# Designing a nanobody against a DUF1330 domain-containing protein

The target is a DUF1330 domain-containing protein from an Acidimicrobiales bacterium.

Target sequence: MSTHVLVRYEIIDESAYQRYLELAGPTLAPHGGSLVAKGTETHHFEGGDSLSNFALLEFPNPDAAKAWYASDSYAEAKNARNGAGMMTLSIVES

Starting nanobody, numbered sequentially like the target: EVQLVESGGGVVQPGGSLRLSCVASRIDISGQLMAWYRQTPGNQRDWLATIFGRVSISYADSVKGRFTVSRDNAKNTVYLQMNSLRPEDTALYYCRDLLYNYWGQGTLVTVSS

Structure prediction before any mutation:
């Protein structure tokens, strides 16, 4: 059984967001994490909000995901994303 | 060991086109988060484009509309199609695996008359 982190986001500054990706991407593997899906909403059948993009991360367990989020290396990435846009991150169960 | 190898660089006149390739060995980049960069002497590498899967693609403003990234998962390869080339596109071009932070050695593109 895997643990997933759902990331929903909107980009205001594309270059700043790419800087976040450059810093954040390498932080995943040391915690057993990976990027398994990424996309953008292109049509709304019902509902919606301002966060039109998503990424789905996968970790071995909830503790690994929490350790990743709390890590010093991710904290550096988190600082770099300030001003890049809006983002929510949550652990999702299945 | 793990290698990313860029190719397809060369000399081209302004307005011309080139297609760059990035072939991976000893790492499977099929569908993975990959990016293209370029570097002029004395400067940092500038981000150009990022691709995940086949359709999750973004571009820097400086190349949007002129450059297209694509991939061939069967060949473990990503591509950068560069059209309407300008002298300021002269640079060493690199591909990068963003998850594991591997870089290629680069391929030189020169745009001059």
């Amino acid at each position: 059984m895997s643990t997933h982190v759902l990331v929903r986001y909107e980009i205001i500054d594309e270059s700043a967001y790419q800087r976040y990706l450059e810093l954040a991407g390498p932080t995943l593997a040391p915690h057993g994490g990976s990027l398994v899906a990424k996309g953008t909403e292109t049509h709304h059948f019902e509902g919606g909000d301002s966060l039109s993009n998503f990424a789905l991360l996968e970790f071995p367990n909830p503790d690994a995901a929490k350790a990743w989020y709390a890590s010093d290396s991710y904290a550096e990435a988190k600082n770099a994303r300030n001003g890049a846009g809006m983002m929510t991150l949550s652990i999702v169960e299945s | 060991e793990v290698q990313l190898v860029e190719s397809g660089g060369g000399v081209v006149q302004p307005g011309g086109s080139l297609r760059l390739s990035c072939v991976a060995s000893r790492i499977d980049i099929s569908g993975q988060l990959m990016a293209w960069y370029r570097q002029t002497p004395g400067n940092q590498r500038d981000w150009l484009a990022t691709i995940f899967g086949r359709v999750s693609i973004s571009y820097a403003d400086s190349v949007k509309g002129r450059f297209t990234v694509s991939r061939d998962n069967a060949k473990n390869t990503v591509y950068l199609q560069m059209n309407s080339l300008r002298p300021e596109d002269t640079a060493l071009y690199y591909c990068r695996d963003l998850l594991y932070n591997y870089w290629g050695q680069g391929t030189l593109v020169t745009v001059s008359s």

Every structure and outcome here comes from comparing computed models, not from measurement.

## 1. Leu33 and Ser56

Do threonine in place of the binder's Leu33 and aspartate in place of Ser56 favour binding? They are predicted to disfavour it. Neither this variant nor the starting design docks reliably, so contacts offer no explanation. The starting design remains the reference, the best so far.

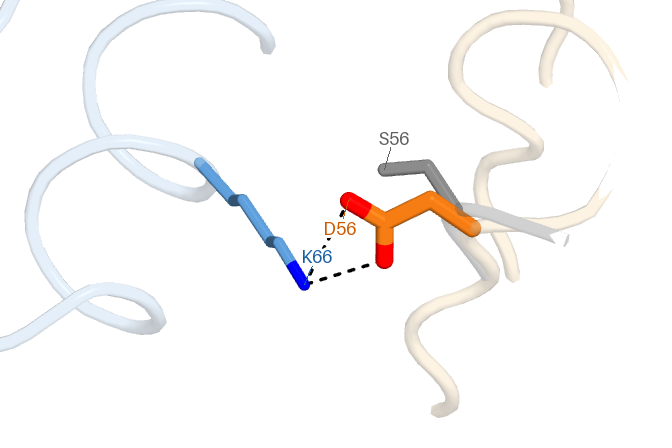
Aspartate in place of Ser56 near target Lys66, with the old binder overlaid on the new pose (old side chain gray, new orange, target blue). These views use one predicted model apiece and draw its polar contacts as dashes; some don't hold up in repeat predictions, and the text doesn't count them.

## 2. Phe52

Does tyrosine in place of Phe52, in CDR2, strengthen, weaken or preserve binding? It weakens it, by this estimate. The placement is uncertain with or without the added hydroxyl, so the cause is unclear. Phe52 stays.

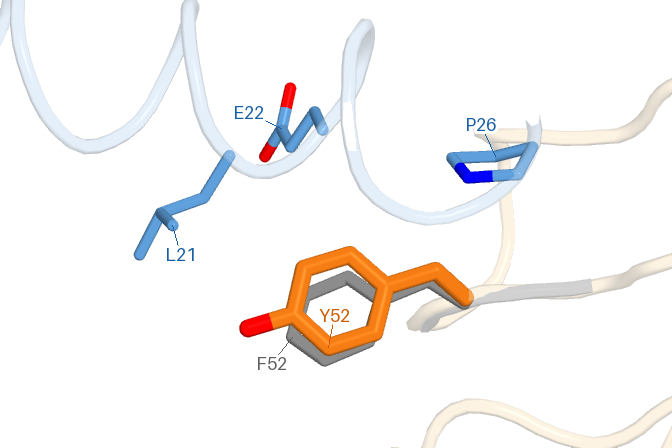
Tyrosine in place of Phe52 near target Leu21, Glu22 and Pro26, with the old binder overlaid on the new pose.

## 3. Gln32

Is histidine in place of Gln32, in CDR1, a downgrade? No, it is a predicted upgrade and becomes the reference. The binder now has a credible pose. His32 makes no consistent target contact, so it may act indirectly, through the loop's shape.

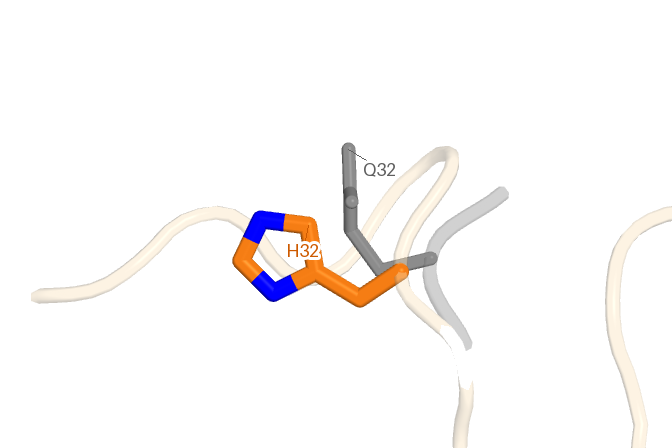
Histidine in place of Gln32, with no target residue close enough to draw.

## 4. Thr50, Ser56 and Ser58

What happens with phenylalanine in place of Thr50, aspartate in place of Ser56 and arginine in place of Ser58? Predicted binding deteriorates sharply, and the pose becomes unreliable. In the reference, Thr50 hydrogen-bonds to target Gln18, while Ser56 and Ser58 graze target Lys38 and Glu14. Phenylalanine's side chain cannot make that bond, a possible cause among three CDR2 mutations. None is kept.

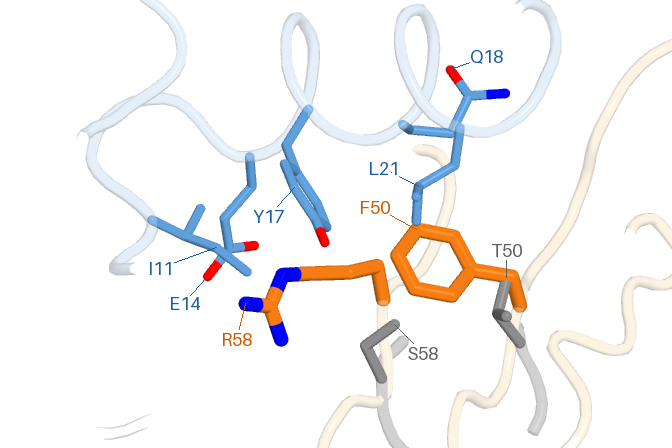
Phenylalanine in place of Thr50 and arginine in place of Ser58, near target Glu14, Tyr17 and Gln18.

## 5. Val55

Would tyrosine in place of Val55 disrupt binding? Yes, severely in the model, so valine stays. Val55 has no regular target contact, yet the variant no longer docks convincingly. The contacts do not explain why.

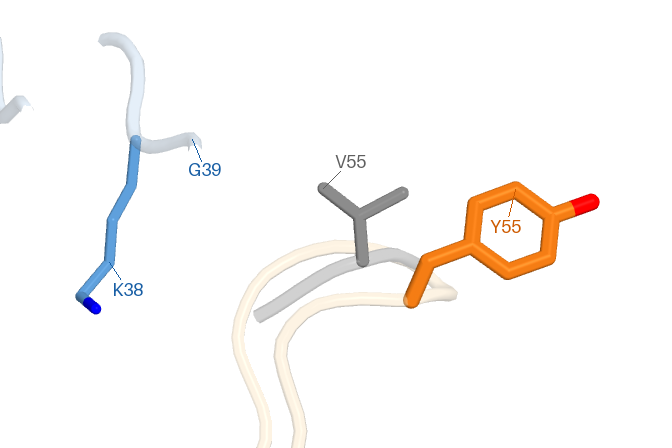
Tyrosine in place of Val55, near target Lys38 and Gly39.

## 6. Ser58 and Tyr100

With valine in place of Ser58 and phenylalanine in place of Tyr100, how does the binder compare? It is predicted to bind far worse than the reference, which stands. Ser58 brushes target Glu14, and Tyr100, in CDR3, rests on target Ala29. Both mutations remove a hydroxyl, but the variant's uncertain pose cannot show which matters.

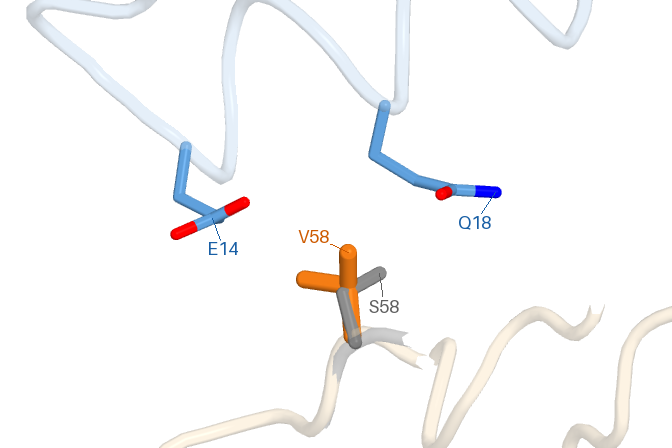
Valine in place of Ser58 near target Glu14 and Gln18, overlaid on the earlier pose.

## 7. Phe52 and Leu99

Do tyrosine in place of Phe52 and phenylalanine in place of Leu99 favour binding? They strongly disfavour it in the prediction and are dropped. Phe52 lies against the target strand at Leu35, Ala37 and Lys38, and Leu99 also meets target Leu35. Larger side chains may crowd this patch, although the variant has no dependable pose to confirm it.

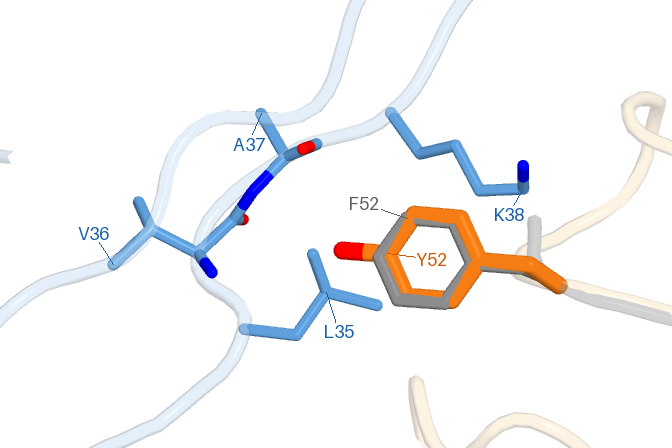
Tyrosine in place of Phe52, beside target Leu35, Val36, Ala37 and Lys38.

## 8. Thr50 and Asn101

Do glutamine in place of Thr50 and tyrosine in place of Asn101 strengthen, weaken or preserve binding? They weaken it greatly, by this estimate, and are discarded. Thr50 bonds to target Gln18 and Asn101 leans on target Pro26. The variant has no settled placement, perhaps because one or both replacements are too long.

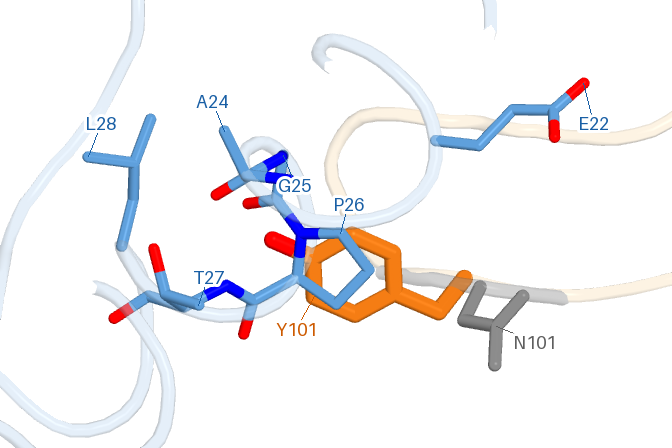
Tyrosine in place of Asn101 near target Gly25 and Pro26, overlaid on the earlier pose.

## 9. Gly31 and Tyr100

Are methionine in place of Gly31 and isoleucine in place of Tyr100 a downgrade? No, they are a large predicted upgrade, and both enter the reference. Gly31 only skims target Leu35, whereas Met31 lays a nonpolar side chain against target Val36. Ile100 gives up tyrosine's contact with target Ala29.

Elsewhere, binder Tyr37 gains a hydrogen bond to target Gln18, and binder Arg96 forms a salt bridge with target Glu22. Binder Leu98 leaves that glutamate, and Leu99 shifts from target Leu35 to Gly25. The gain may come from this reseating along the helix, and neither mutation can be credited alone.

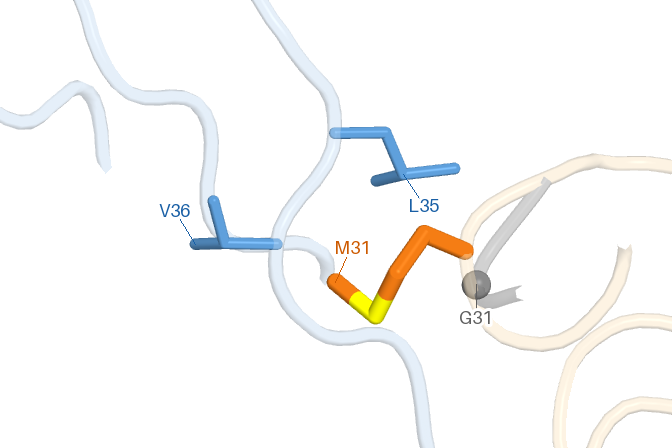
Methionine in place of Gly31, beside target Leu35 and Val36.

## 10. Phe52 and Asn101

What happens with leucine in place of Phe52 and arginine in place of Asn101? Predicted binding falls steeply, and the reference stands. Phe52 covers target Leu35, Ala37 and Lys38, and Asn101 sits against target Pro26. The variant cannot be placed with confidence, so the smaller side chain and the added charge are both suspects.

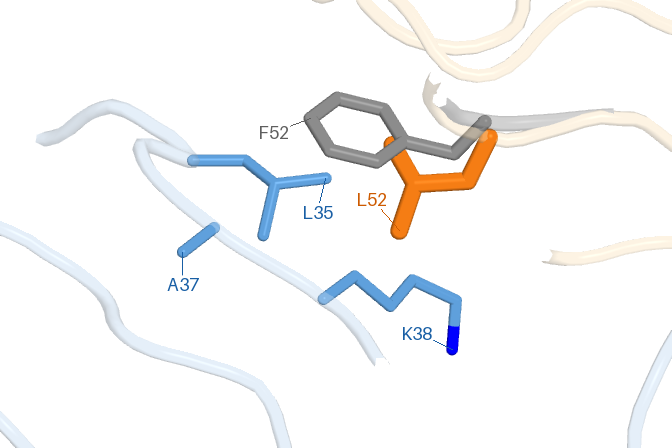
Leucine in place of Phe52 near target Leu35, Ala37 and Lys38, overlaid on the earlier pose.

## 11. Leu33 and Leu99

Would tyrosine in place of Leu33 and tryptophan in place of Leu99 disrupt binding? Yes, heavily in the model, so both leucines stay. Leu33 nestles against target Leu35 and Lys38, and Leu99 against target Gly25. Glycine lets a neighbour approach the helix backbone closely, perhaps leaving no room for a ring. The variant has no trustworthy pose.

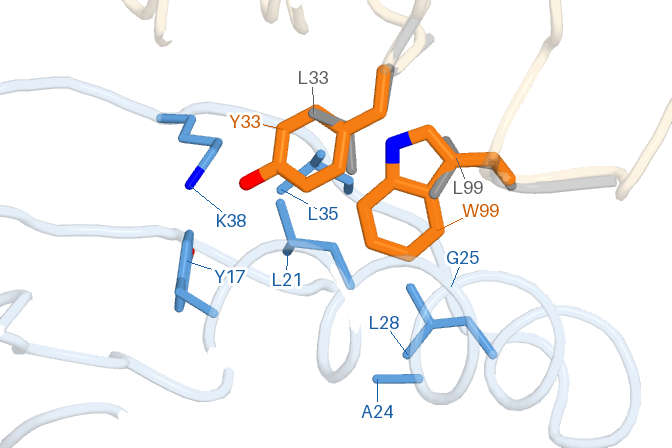
Tyrosine in place of Leu33 and tryptophan in place of Leu99 near target Gly25, Leu35 and Lys38, overlaid on the earlier pose.

## 12. Arg96 and Leu99

With glutamate in place of Arg96 and isoleucine in place of Leu99, how does the binder compare? It is predicted to bind far worse, and neither mutation is kept. The salt bridge to target Glu22 gives way to two neighbouring negative charges, a likely penalty. Ile99 only grazes target Gly25 and Pro26, where leucine sat firmly on the glycine. Binder Leu98 returns to target Glu22, and target Glu14 gains a salt bridge with binder Lys64 but also the like charge of binder Asp61.

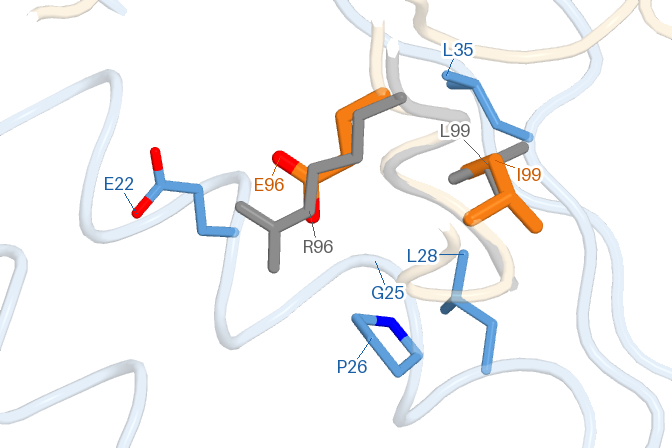
Glutamate in place of Arg96 and isoleucine in place of Leu99, near target Glu22, Gly25 and Pro26.

## 13. Asp28, Phe52 and Ile57

Do threonine in place of Asp28, leucine in place of Phe52 and threonine in place of Ile57 favour binding? They do in the prediction, and all three join the reference. Position 52 trades its ring's packing for a backbone hydrogen bond to target Lys38. Thr57 newly brushes target Glu14, while position 28 still has no stable contact.

Binder Ser30 also gains a backbone bond to target Lys38, which binder Ser56 leaves, and framework Trp47 settles against target Glu14 and Ser15. Credit cannot be divided, but Leu52 is evidently acceptable here, so variant 10's loss may reflect Arg101 or the different background.

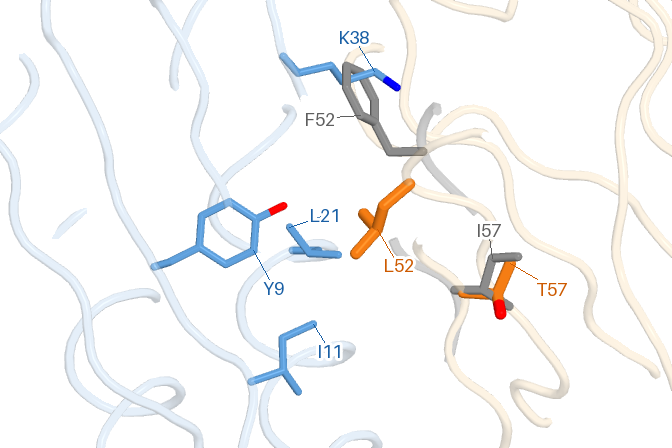
Leucine in place of Phe52 and threonine in place of Ile57 near target Tyr9, Ile11, Leu21 and Lys38, with the old binder overlaid on the new pose.

## 14. Thr50, Ser56 and Asn101

Do serine in place of Thr50, tyrosine in place of Ser56 and isoleucine in place of Asn101 strengthen, weaken or preserve binding? They weaken it greatly, by this estimate, and are dropped. Thr50 bonds to target Gln18, Ser56 skims target Thr40 and Asn53, and Asn101 skims target Pro26. Serine retains a hydroxyl, yet docking becomes unreliable, and no single cause stands out.

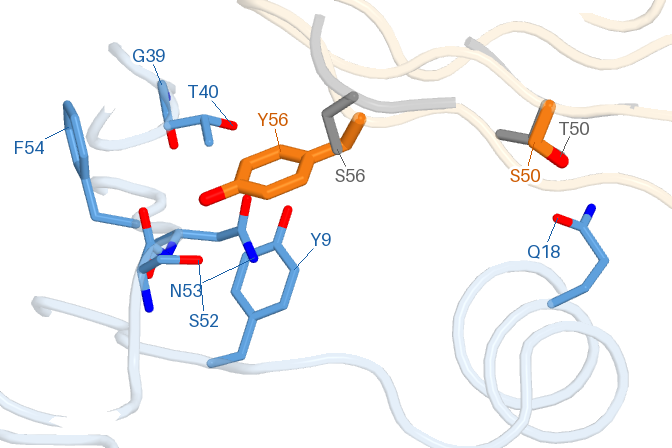
Serine in place of Thr50 and tyrosine in place of Ser56 near target Gln18, Thr40 and Asn53, overlaid on the earlier pose.

## 15. Ser56, Leu99 and Asn101

Are valine in place of Ser56, tyrosine in place of Leu99 and glutamine in place of Asn101 a downgrade? Yes, a large predicted one, so the reference stands. Ser56 and Asn101 make only light contacts, but Leu99 fits against target Gly25 and Leu35. Every aromatic tried at 99 accompanies an uncertain pose, suggesting a tight space, though none is tested alone.

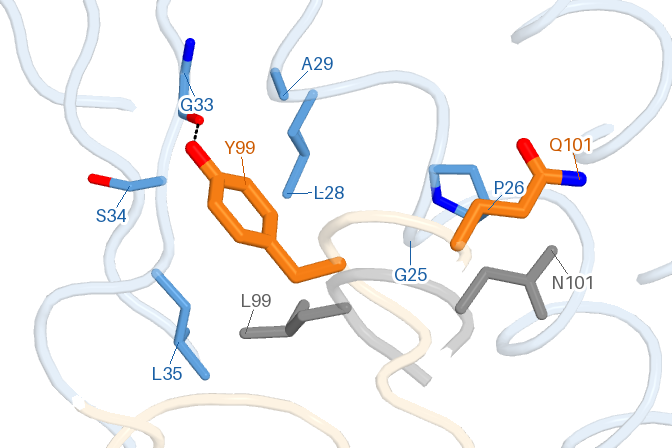
Tyrosine in place of Leu99 and glutamine in place of Asn101, near target Gly25, Pro26 and Leu35.

## 16. Ser58 and Arg96

What happens with asparagine in place of Ser58 and lysine in place of Arg96? Binding probably deteriorates, and neither is kept. Asn58 retains serine's contact with target Glu14, but Lys96 loses the salt bridge to target Glu22. Positive charge alone seems insufficient, and arginine's reach and forked tip may matter.

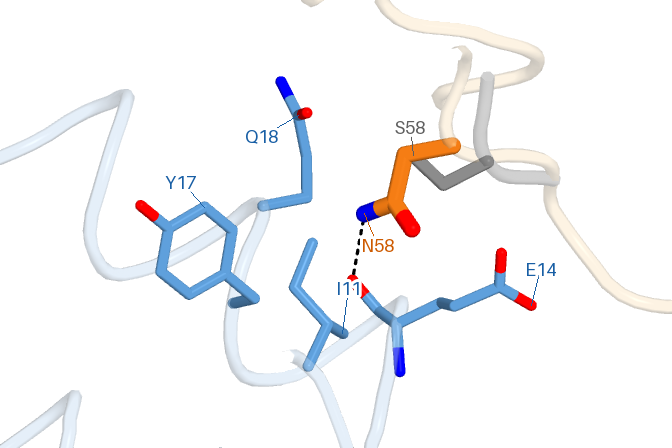
Asparagine in place of Ser58, near target Ile11, Glu14, Tyr17 and Gln18.

## 17. Met31 and Val55

Would leucine in place of Met31 and tyrosine in place of Val55 disrupt binding? No, they enhance predicted binding and are kept. Leu31 exchanges methionine's packing against target Val36 for light contacts from target Leu35 to Lys38. Val55 by now meets target Thr40, and tyrosine extends that contact to target Thr42. Binder Leu52 also gains nonpolar contacts with target Tyr9 and Leu21.

The same tyrosine fares badly in variant 5, where position 55 starts without a steady contact, so its effect seems to depend on the surrounding mutations.

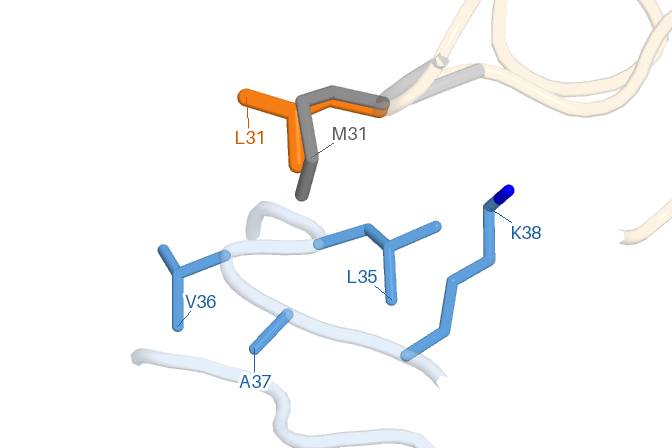
Leucine in place of Met31, beside target Leu35, Val36, Ala37 and Lys38.

## What the predictions favour

Variant 17 is the best overall, with a confidently modelled interface and far better predicted binding than the start. It carries Thr28, Leu31, His32, Leu52, Tyr55, Thr57 and Ile100.

Final sequence: EVQLVESGGGVVQPGGSLRLSCVASRITISLHLMAWYRQTPGNQRDWLATILGRYSTSYADSVKGRFTVSRDNAKNTVYLQMNSLRPEDTALYYCRDLLINYWGQGTLVTVSS

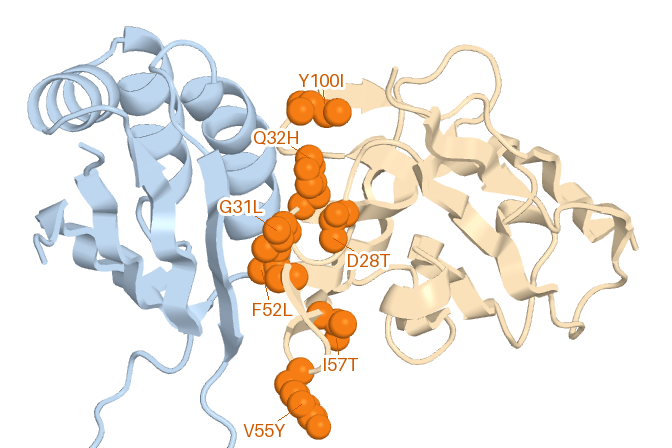
The final complex, with the target pale blue, the binder pale orange and side chains that differ from the start as orange spheres.

Along the target's helical face, the predictions favour polar partners. Target Glu22 pairs with binder Arg96 and Tyr37, and target Gln18 hydrogen-bonds with binder Tyr37, Trp47 and Thr50. Target Glu14 forms a salt bridge with binder Lys64 and a backbone bond with binder Tyr59.

For nonpolar packing, they favour leucines at binder positions 33, 52, 98 and 99, which together cover target Tyr9, Leu21, Gly25 and Leu35. Target Lys38 makes backbone hydrogen bonds with binder Ser30, His32 and Leu52. In this setting, binder Tyr55 suits target Thr40 and Thr42.

The predictions argue against an acid facing target Glu22, lysine at binder position 96, aromatics at 99, tyrosine at 52, and replacing Thr50, Ser56 or Asn101. Most of these cautions rest on combined mutations, so they are guides rather than isolated effects.